# An antibody Fv against a Chloroflexota peptidyl-prolyl cis-trans isomerase

A phenylalanine flanked by glycines, a bulky ring in an otherwise spare loop, is the landmark of this site on a Chloroflexota peptidyl-prolyl cis-trans isomerase. Every structure and verdict here reflects how a prediction model sees the interface, and none comes from the bench.

Target sequence: MDETSTPAPTGTVEGEDPITRSYEAAPEMSIDVARSYEAVIHLDAGDVRVELLPDEAPGYVNNFVFLAQNDFFDGLTFHRVVPGFVAQGGDPTGSGFGGPGYGLEEESNRLTFEPGVLSMAKSAAGVSGSQFFVTLGPAPHLNGDFTVFGRVTEGLELLEALGARNPETAEESGVVIQDIEIIEGGQS

Starting Fv: VH: QVQLRESGPGLVKPSQTLSLTCTVSGDSVTSVRYRWNWIRQRPGRGLEWIGYIHGNVIKNYNPSLRSRIAISLETAKNQLSLRLSSVSAADTAIYYCARVRLYYRGGRSHFSVDFWGQGTLVTVSS VL: DIQMTQSPSSLSASVGDRVTITCRASHNISSSLNWYQQKPGKAPKLLIYAADNLQSGVPSRFSGSGSRTDFTLTISSLQPEDFAAYYCQQLNPRGSTFGQGTRLEIK

Folding the sequences together gives this model.
């Protein structure tokens, strides 16, 4: 049987996905909160640059850096896009149901949901370990409930240009995240 | 329109393995859009979640039953299956297969059972 | 493990009455709470999802409210066909728990 005739879900069928998409627990702290961190989300259409905020949400930043550096986001999608509100990705299944096998301890800060901020998705199970969203417009109803851990510094228009996608009904895959590169800077 | 139909033996003897099949029409059981669940209802009792399978990849089981449960997909027949080992009279119940759908509200994901099968009674008796 | 407690376990009411059924979660579940109706001999049917969203095809006399740990299902004007059992459910990515049920009887 030739495997070229039946596309398989990532990491779910015969063959081996070389990327670890499931972990037993959230990573231990390994970032230096006094250093600067930038995430570069590489899309086919270009790069989205995000300043991470380790002093505002150290656990969230640590986890995002850990997953990015282990290629967790490679080939995942923006599975949910609501124009004027959010672009959401980081689900290994692309369905809205997936995560990395763990959730995060909730962190709080005073940052507000302006356009172009990065935060983690939530469910009744708590803070997702891998599903994240970027705001595409003001979302003050999230203030105090969700936690900002990054700000887009360049390329927000690339996310604003994504077509609407509802994972509850969509038939096609979402826009692909090629990878997320982490750039460490000096002390800030 | 999606439809779910349970089938299997009406009677199972104690200590044996209960095996049920749910035939799904109108959707693919391998669709990552849905989670495929088993839920049961013992006589005179409420509903009890057994477990789910999602996209033939992710499985989660009720902790109280986990050591005895196996849920799987038969993709060629578009079927969901349940095996429950070492049954006793306490496992006598109506067994439902069920489709769970994702909803987004207030920035959060929410889940609900939007379609149920008709249910099939399994009696465990010697 | 999240426990869901419904109250009352049974209730008798007349046609036209306003009926409320409550559900309490042992942990904060935000708005991740569903309500189901089950008539005798039938499979359950979804009424309300995400605490207060009416499922398509469900009569508008049904409504849900609440958040965090305390939730209510309301039937604003009881009809004869509303004789049934009612269940709340929390459902999240890892699993699900149902309340023990409320049996609604029509006088």
């Amino acid at each position: 049987m030739d495997e070229t005739s039946t596309p398989a879900p990532t990491g779910t069928v015969e063959g081996e996905d070389p990327i670890t998409r499931s972990y037993e627990a959230a990573p231990e702290m390994s970032i230096d909160v006094a250093r600067s961190y930038e995430a570069v989300i590489h899309l086919d259409a270009g790069d989205v640059r995000v300043e991470l905020l380790p002093d505002e949400a150290p656990g969230y930043v640590n986890n995002f850096v850990f997953l990015a550096q282990n290629d967790f986001f490679d080939g995942l999608t923006f599975h949910r896009v609501v124009p004027g509100f959010v672009a959401q990705g980081g689900d290994p299944t692309g369905s809205g149901f997936g995560g990395p096998g763990y959730g995060l301890e909730e962190e709080s800060n005073r940052l507000t949901f302006e356009p172009g901020v990065l935060s983690m998705a939530k469910s009744a199970a708590g803070v997702s370990g891998s599903q994240f969203f970027v705001t595409l417009g003001p979302a003050p109803h999230l203030n105090g409930d969700f936690t900002v851990f990054g700000r887009v510094t360049e390329g927000l228009e690339l996310l604003e240009a994504l077509g609407a996608r509802n994972p509850e009904t969509a038939e096609e895959s979402g826009v692909v995240i090629q990878d997320i590169e982490i750039i460490e800077g000096g002390q800030s | 329109q999606v439809q779910l139909r349970e089938s299997g033996p009406g009677l199972v003897k104690p200590s044996q393995t209960l095996s049920l099949t749910c035939t799904v029409s109108g959707d693919s059981v391998t669709s990552v859009r849905y989670r495929w669940n088993w839920i049961r209802q013992r006589p005179g009792r409420g509903l009890e979640w057994i477990g789910y399978i999602h996209g033939n990849v992710i499985k989660n089981y009720n902790p109280s039953l986990r050591s005895r449960i196996a849920i799987s997909l038969e993709t060629a027949k578009n079927q969901l299956s349940l095996r429950l080992s070492s049954v006793s009279a306490a496992d006598t119940a109506i067994y439902y297969c069920a489709r769970v759908r994702l909803y987004y509200r207030g920035g959060r994901s929410h889940f609900s059972v939007d379609f149920w099968g008709q249910g099939t009674l399994v009696t465990v008796s010697s | 493990d999240i426990q869901m407690t419904q109250s009352p376990s049974s209730l008798s009411a007349s046609v036209g009455d306003r009926v409320t059924i409550t559900c309490r979660a042992s942990h904060n579940i935000s708005s991740s709470l569903n309500w189901y109706q089950q008539k005798p001999g039938k499979a359950p049917k979804l009424l309300i999802y995400a605490a207060d969203n009416l499922q398509s095809g469900v009569p508008s006399r049904f409504s849900g409210s609440g958040s965090r740990t305390d939730f209510t299902l309301t039937i604003s004007s009881l009809q004869p066909e509303d004789f049934a059992a009612y269940y709340c459910q929390q459902l999240n990515p890892r699993g699900s728990t149902f309340g023990q049920g409320t049996r609604l009887e029509i006088k």

Numbering runs sequentially along each chain. Antibody residues are marked heavy or light, and unmarked residues belong to the target. Each trial modifies the baseline, the best design so far.

## The Phe97 and Glu168 loops

Trial 1, heavy p.Val32Ile / light p.Arg94Ile, gives a much poorer predicted binder. In the baseline, heavy Val32 of CDR-H1 rests against Ser95 and hydrogen-bonds to it through the backbone, while light Arg94 of CDR-L3 only grazes Ala125. The variant has no reliable placement, and these modest contacts do not explain why.

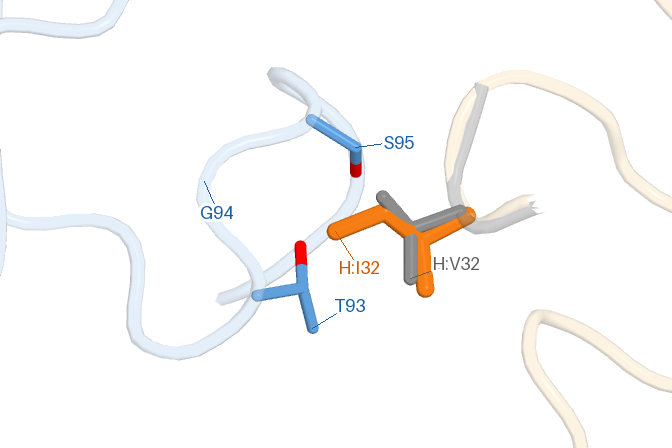
Heavy p.Val32Ile overlaid on the baseline pose near Ser95, with the old side chain gray, the new one orange and target residues blue. Here and below, any dashes link polar atoms that lie close in one sampled model; the discussion ignores those that don't recur across predictions.

In trial 2, heavy p.Val32Ser / p.Arg33Phe / p.Tyr104His, predicted binding is far weaker, with no convincing pose. Heavy Arg33 normally lies along Glu168 and Thr169 and hydrogen-bonds to the Ala170 backbone, which a phenylalanine side chain cannot do. The other substitutions shrink side chains facing Ser95 and Arg80, so the cause may be shared.

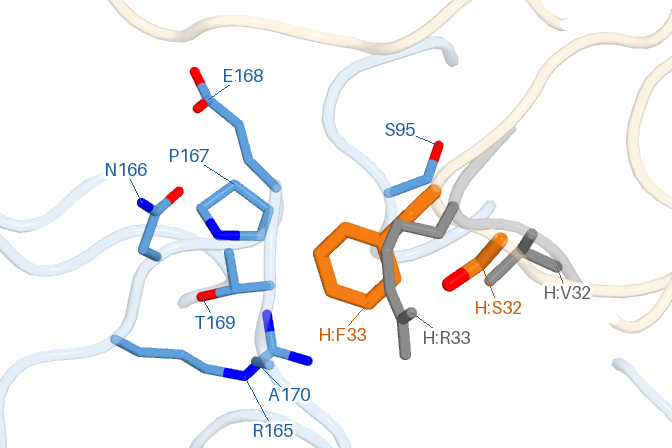
Heavy p.Arg33Phe / p.Val32Ser overlaid on the baseline pose near Ser95 and Glu168 to Ala170.

Trial 3 combines heavy p.Arg33Asn / p.Gly55Glu / p.Phe111Trp and is also a much poorer predicted binder, with an uncertain position. Asparagine lacks arginine's reach and charge, and tryptophan enlarges a ring that sits against Phe97. Heavy Gly55 has no stable contact to lose, though glutamate could restrict CDR-H2.

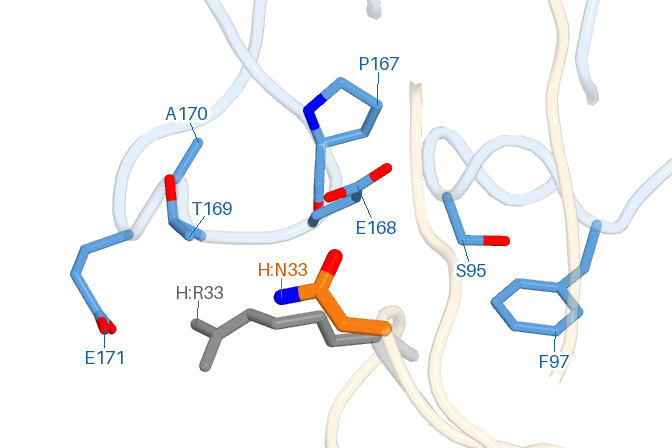
Heavy p.Arg33Asn overlaid on the baseline pose beside Glu168, Thr169 and Ala170.

## The surface from Phe97 to Arg80

With heavy p.Leu102His / p.Tyr104Arg in trial 4, predicted binding weakens sharply and no dependable pose emerges. Both positions lie in CDR-H3. Heavy Leu102 covers Gly96 and Phe97, while heavy Tyr104 leans on Arg80 and Pro167 and makes a backbone hydrogen bond to Glu168. Polarity against Phe97 and positive charge near Arg80 are both plausible liabilities.

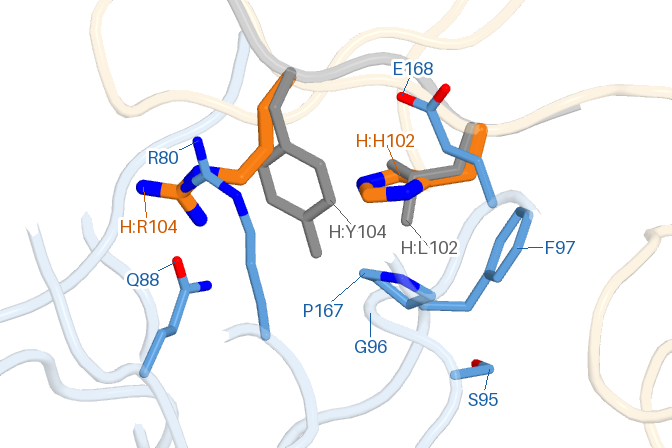
Heavy p.Tyr104Arg / p.Leu102His overlaid on the baseline pose near Arg80, Phe97 and Pro167.

Trial 5, heavy p.His54Tyr / p.Tyr104Phe, yields a far poorer predicted binder that cannot be placed with confidence. Heavy His54 of CDR-H2 fits against Thr93 and Phe97, where tyrosine may be too large. Heavy position 104 loses only a hydroxyl, but its effect cannot be separated out.

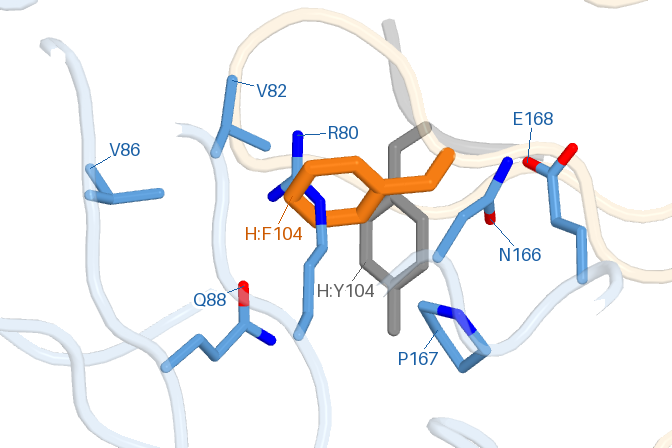
Heavy p.Tyr104Phe overlaid on the baseline pose near Arg80, Gln88 and Pro167.

Trial 6 introduces heavy p.Arg101Ala / p.Phe111His, and predicted binding is much weaker, with the pose unresolved. Heavy Arg101 only brushes Phe97 and Glu168, but alanine removes a positive charge near that glutamate. Histidine offers Phe97 a more polar partner than heavy Phe111 does.

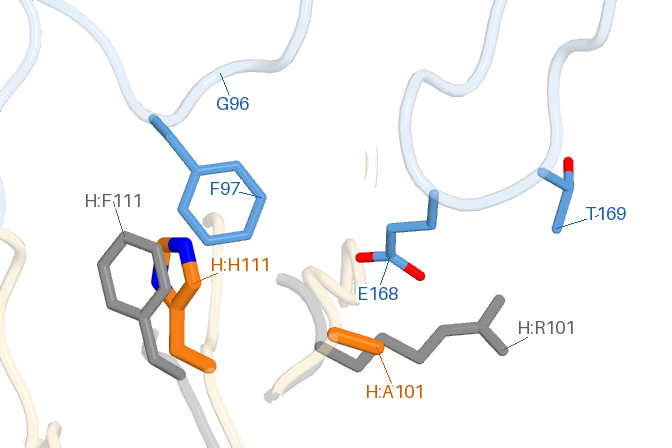
Heavy p.Phe111His / p.Arg101Ala overlaid on the baseline pose near Phe97 and Glu168.

Heavy p.Tyr34Phe / p.Tyr104Asn, in trial 7, makes a much poorer predicted binder with no settled position. Heavy Tyr34 scarcely reaches Phe97. The likelier cost is the loss of the heavy Tyr104 ring, since asparagine offers Arg80 and Pro167 much less surface.

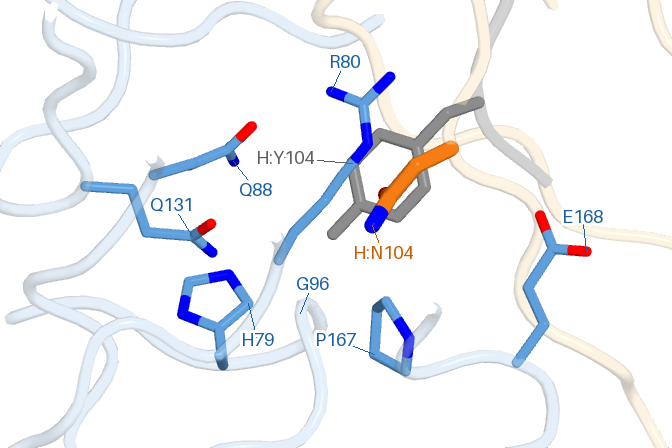
Heavy p.Tyr104Asn overlaid on the baseline pose near Arg80, Gln88 and Pro167.

For trial 8, heavy p.Val32Pro / p.Leu102Ile, predicted binding is far weaker and the placement unreliable. Proline constrains the backbone that bonds to Ser95 and removes its amide hydrogen. Isoleucine branches closer to the backbone than leucine and may fit Gly96 and Phe97 less well.

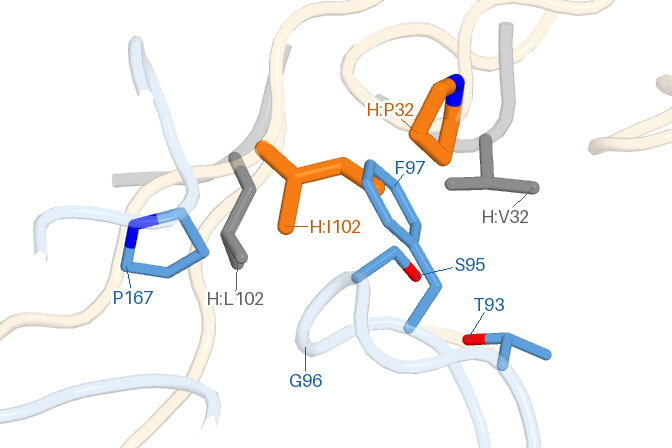
Heavy p.Val32Pro / p.Leu102Ile overlaid on the baseline pose beside Ser95, Gly96 and Phe97.

Trial 9 pairs heavy p.Gly55Pro / p.Leu102Arg, giving a much poorer predicted binder without a credible pose. Arginine brings length and charge to leucine's nonpolar contact with Gly96 and Phe97. Proline replaces no steady contact but could distort the loop beside heavy His54.

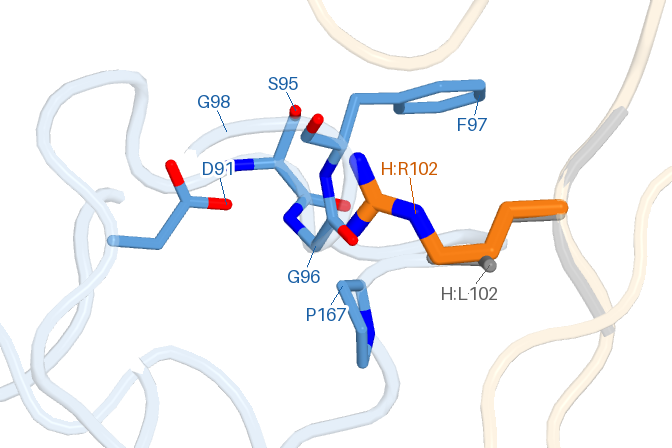
Heavy p.Leu102Arg overlaid on the baseline pose near Gly96 and Phe97.

In trial 10, heavy p.Leu102Ser / p.Gly106Ile / light p.Pro93Tyr greatly weakens predicted binding and leaves the pose uncertain. Serine is probably too small to cover Phe97. Isoleucine adds bulk where heavy Gly106 has no lasting contact, and tyrosine replaces the compact light Pro93 against Ser123 and Ala125.

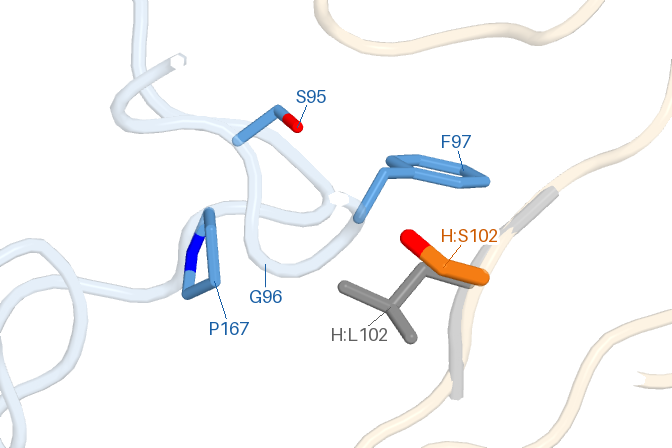
Heavy p.Leu102Ser overlaid on the baseline pose near Gly96 and Phe97.

Trial 11, heavy p.Arg101Trp / p.Phe111Ile, is a far poorer predicted binder, again without a trustworthy placement. Tryptophan puts a bulky, neutral ring near Glu168, while isoleucine takes away an aromatic partner of Phe97. Either could be responsible.

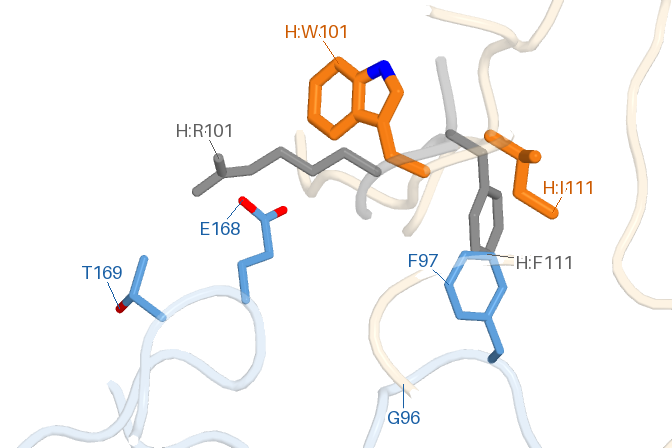
Heavy p.Arg101Trp / p.Phe111Ile near Phe97 and Glu168.

## The Lys122 loop and the Thr93 edge

With heavy p.Tyr103Phe / p.Ser109Ala in trial 12, predicted binding is stronger, and this design becomes the baseline. Heavy Ala109 keeps serine's backbone-to-backbone hydrogen bond with Lys122 and now nestles against Ser123, as does heavy Phe111. Meanwhile heavy Phe103 loses tyrosine's backbone bond to Glu168, and heavy Tyr104 leaves Pro167. A closer fit at Ser123 may outweigh those losses.

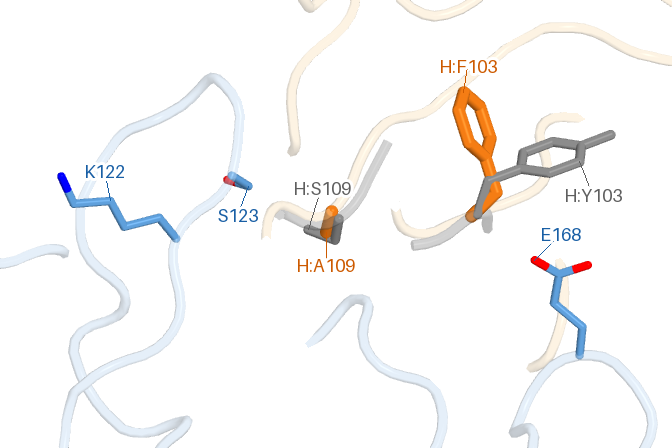
Heavy p.Ser109Ala / p.Tyr103Phe with Lys122, Ser123 and Glu168.

Trial 13 adds heavy p.Ile58Phe / p.Arg101Trp and produces a much poorer predicted binder. Where heavy Ile58 just grazes Thr93, phenylalanine presses against both Thr93 and Val13. Heavy Arg101 forms a salt bridge with Glu168 in this baseline, whereas tryptophan finds no stable contact. The pose shifts, suggesting that the larger rings disturb the overall fit.

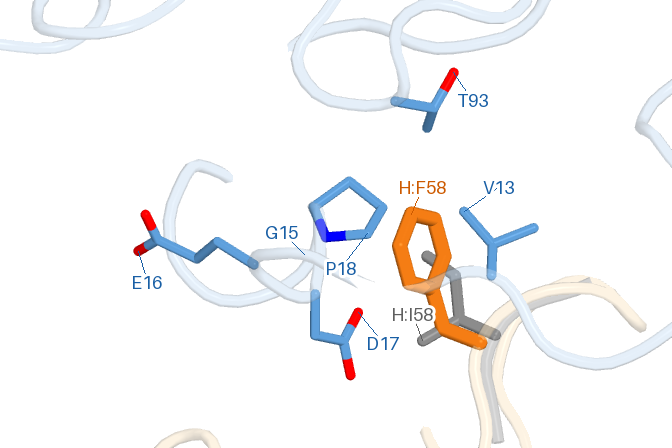
Heavy p.Ile58Phe near Val13 and Thr93, with the baseline binder overlaid on the new pose.

Predicted binding after heavy p.Arg35Thr / p.His54Tyr, trial 14, is far weaker, with no clear pose. Both original side chains touch Phe97, and heavy His54 also meets Thr93. The recurrence from trial 5 casts suspicion on the tyrosine, although it is never tested alone.

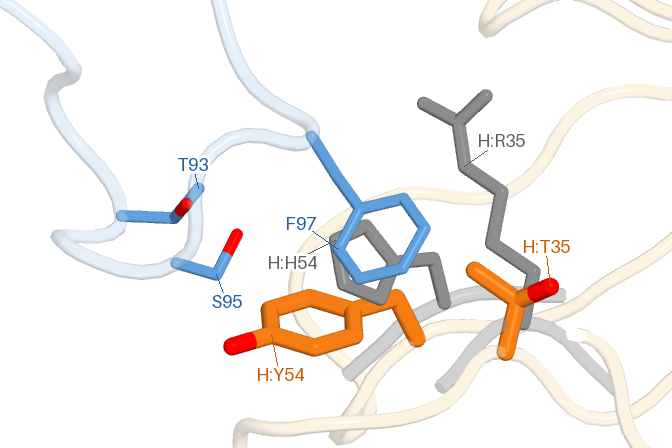
Heavy p.His54Tyr / p.Arg35Thr near Thr93, Ser95 and Phe97.

## The His141 helix and the surrounding loops

Trial 15, heavy p.Val32Ile / p.Gly106Asp / p.Arg108Phe, gives a better predicted binder, and all three substitutions are carried forward. Heavy Gly106 only skims Leu142 and Phe146, but aspartate lies against Phe85 and Leu142, hydrogen-bonds to His141 and bonds to Arg80 through its backbone. Heavy Phe108 gives up arginine's salt bridge with Asp145, removes a positive charge beside Lys122 and spreads across Lys122, Ser123 and Ala124. Both changes plausibly help.

Heavy Ile32 preserves valine's contacts with Ser95, so the isoleucine of trial 1 is tolerated in this setting. Elsewhere, heavy Arg35 gains a hydrogen bond to the Phe97 backbone and light Pro93 meets Ser123, while heavy Phe111 leaves Ser123 and light Ser32 leaves Ala124.

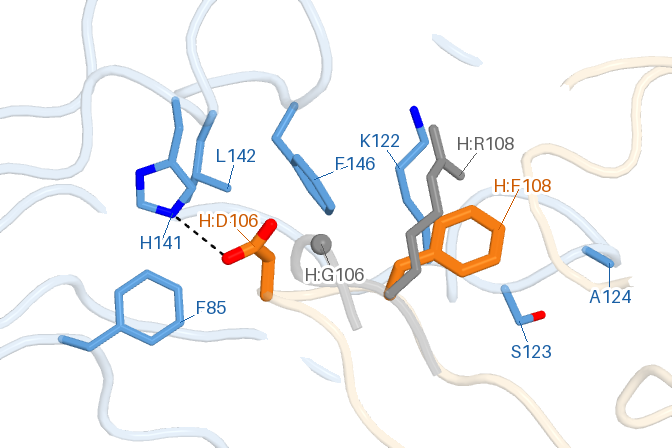
Heavy p.Arg108Phe / p.Gly106Asp with Phe85, Lys122 to Ala124, His141 and Leu142.

In trial 16, heavy p.Arg35Ser / light p.Leu91His strengthens predicted binding and becomes the baseline. Serine still touches Phe97 but loses arginine's hydrogen bond, and light His91 just reaches Ala124, where leucine has no steady contact. Heavy His54 gains a hydrogen bond to Ser95, light Arg94 settles against Ala125, and heavy Arg33 switches its bond from the backbone of Glu168 to that of Thr169. Light Pro93 leaves Ser123, and the heavy Arg101 salt bridge disappears, so that bridge seems dispensable. The gain may come from this resettling, since the new side chains contribute little directly.

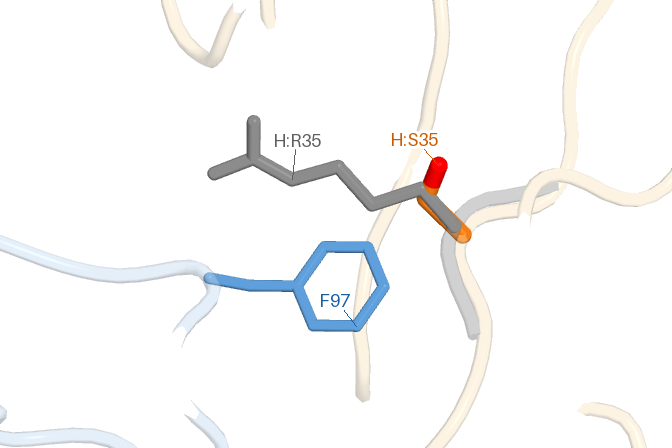
Heavy p.Arg35Ser beside Phe97.

Trial 17, heavy p.Leu102Phe / p.Phe108Leu, is a much poorer predicted binder. Heavy Phe102 extends leucine's contacts to Ser95 and Pro167, while heavy Leu108 trades Ala124 for Phe146. Heavy Asp106 gains packing on His141 and light Ser32 regains Ala124. However, heavy Asp106 loses Leu142 and its backbone bond to Arg80, and heavy Gly107 loses its backbone bond to Lys122. The exchange probably unseats the tip of CDR-H3.

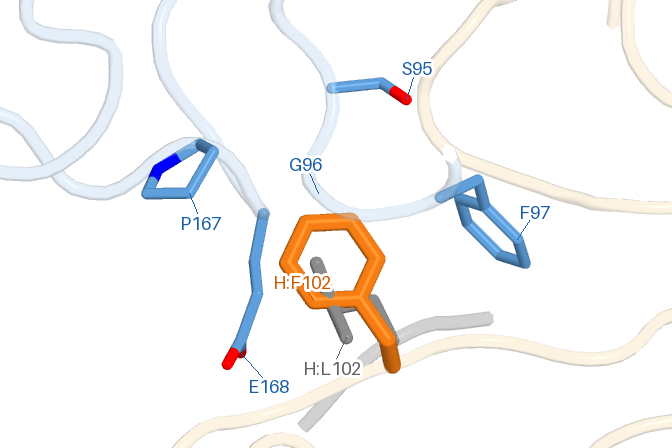
Heavy p.Leu102Phe near Ser95, Gly96, Phe97 and Pro167.

## What the target wants from a binder

The best design is that of trial 16, a far better predicted binder than the start, with a confidently modelled interface. It carries heavy p.Val32Ile / p.Arg35Ser / p.Tyr103Phe / p.Gly106Asp / p.Arg108Phe / p.Ser109Ala / light p.Leu91His.

Final Fv: VH: QVQLRESGPGLVKPSQTLSLTCTVSGDSVTSIRYSWNWIRQRPGRGLEWIGYIHGNVIKNYNPSLRSRIAISLETAKNQLSLRLSSVSAADTAIYYCARVRLFYRDGFAHFSVDFWGQGTLVTVSS VL: DIQMTQSPSSLSASVGDRVTITCRASHNISSSLNWYQQKPGKAPKLLIYAADNLQSGVPSRFSGSGSRTDFTLTISSLQPEDFAAYYCQQHNPRGSTFGQGTRLEIK

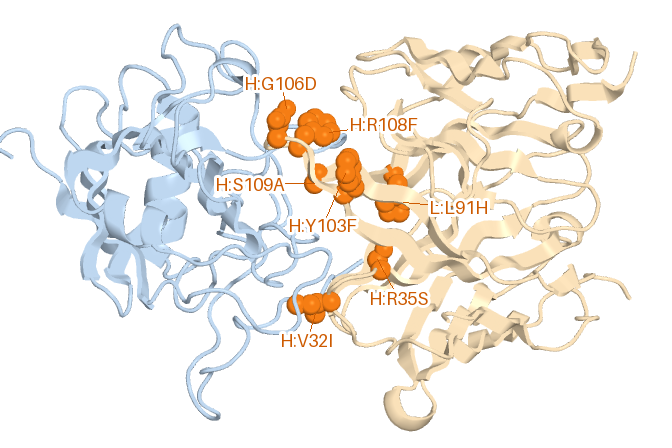
The final complex, with the target pale blue, the binder pale orange and side chains that differ from the start as orange spheres.

Because substitutions always come in groups, the preferences at individual positions are inferences. Around Phe97, the predictions favor a close fit from heavy Leu102, Phe111 and His54, with a small serine at heavy position 35. Heavy Ile32 holds Ser95, and the long, polar heavy Arg33 reaches the Thr169 backbone.

Near Arg80, they favor a ring with a hydroxyl: in the final model, heavy Tyr104 lies against Arg80, Gln88 and Pro167 and hydrogen-bonds to His79, Gln88 and Gln131. A short acidic side chain at heavy position 106 suits His141. The Lys122 loop takes backbone hydrogen bonds from heavy Gly107 and Ala109 and an uncharged aromatic cover from heavy Phe108, while light Ile29, Asn92 and Arg94 border Ala124 and Ala125.

The predictions discourage replacing heavy Arg33, His54, Leu102, Tyr104 or Phe111, even conservatively, or removing heavy Arg101, since every variant that does so is a much poorer predicted binder. They also argue against extra bulk that gains contacts at the cost of the pose or of the backbone hydrogen bonds at the tip of CDR-H3.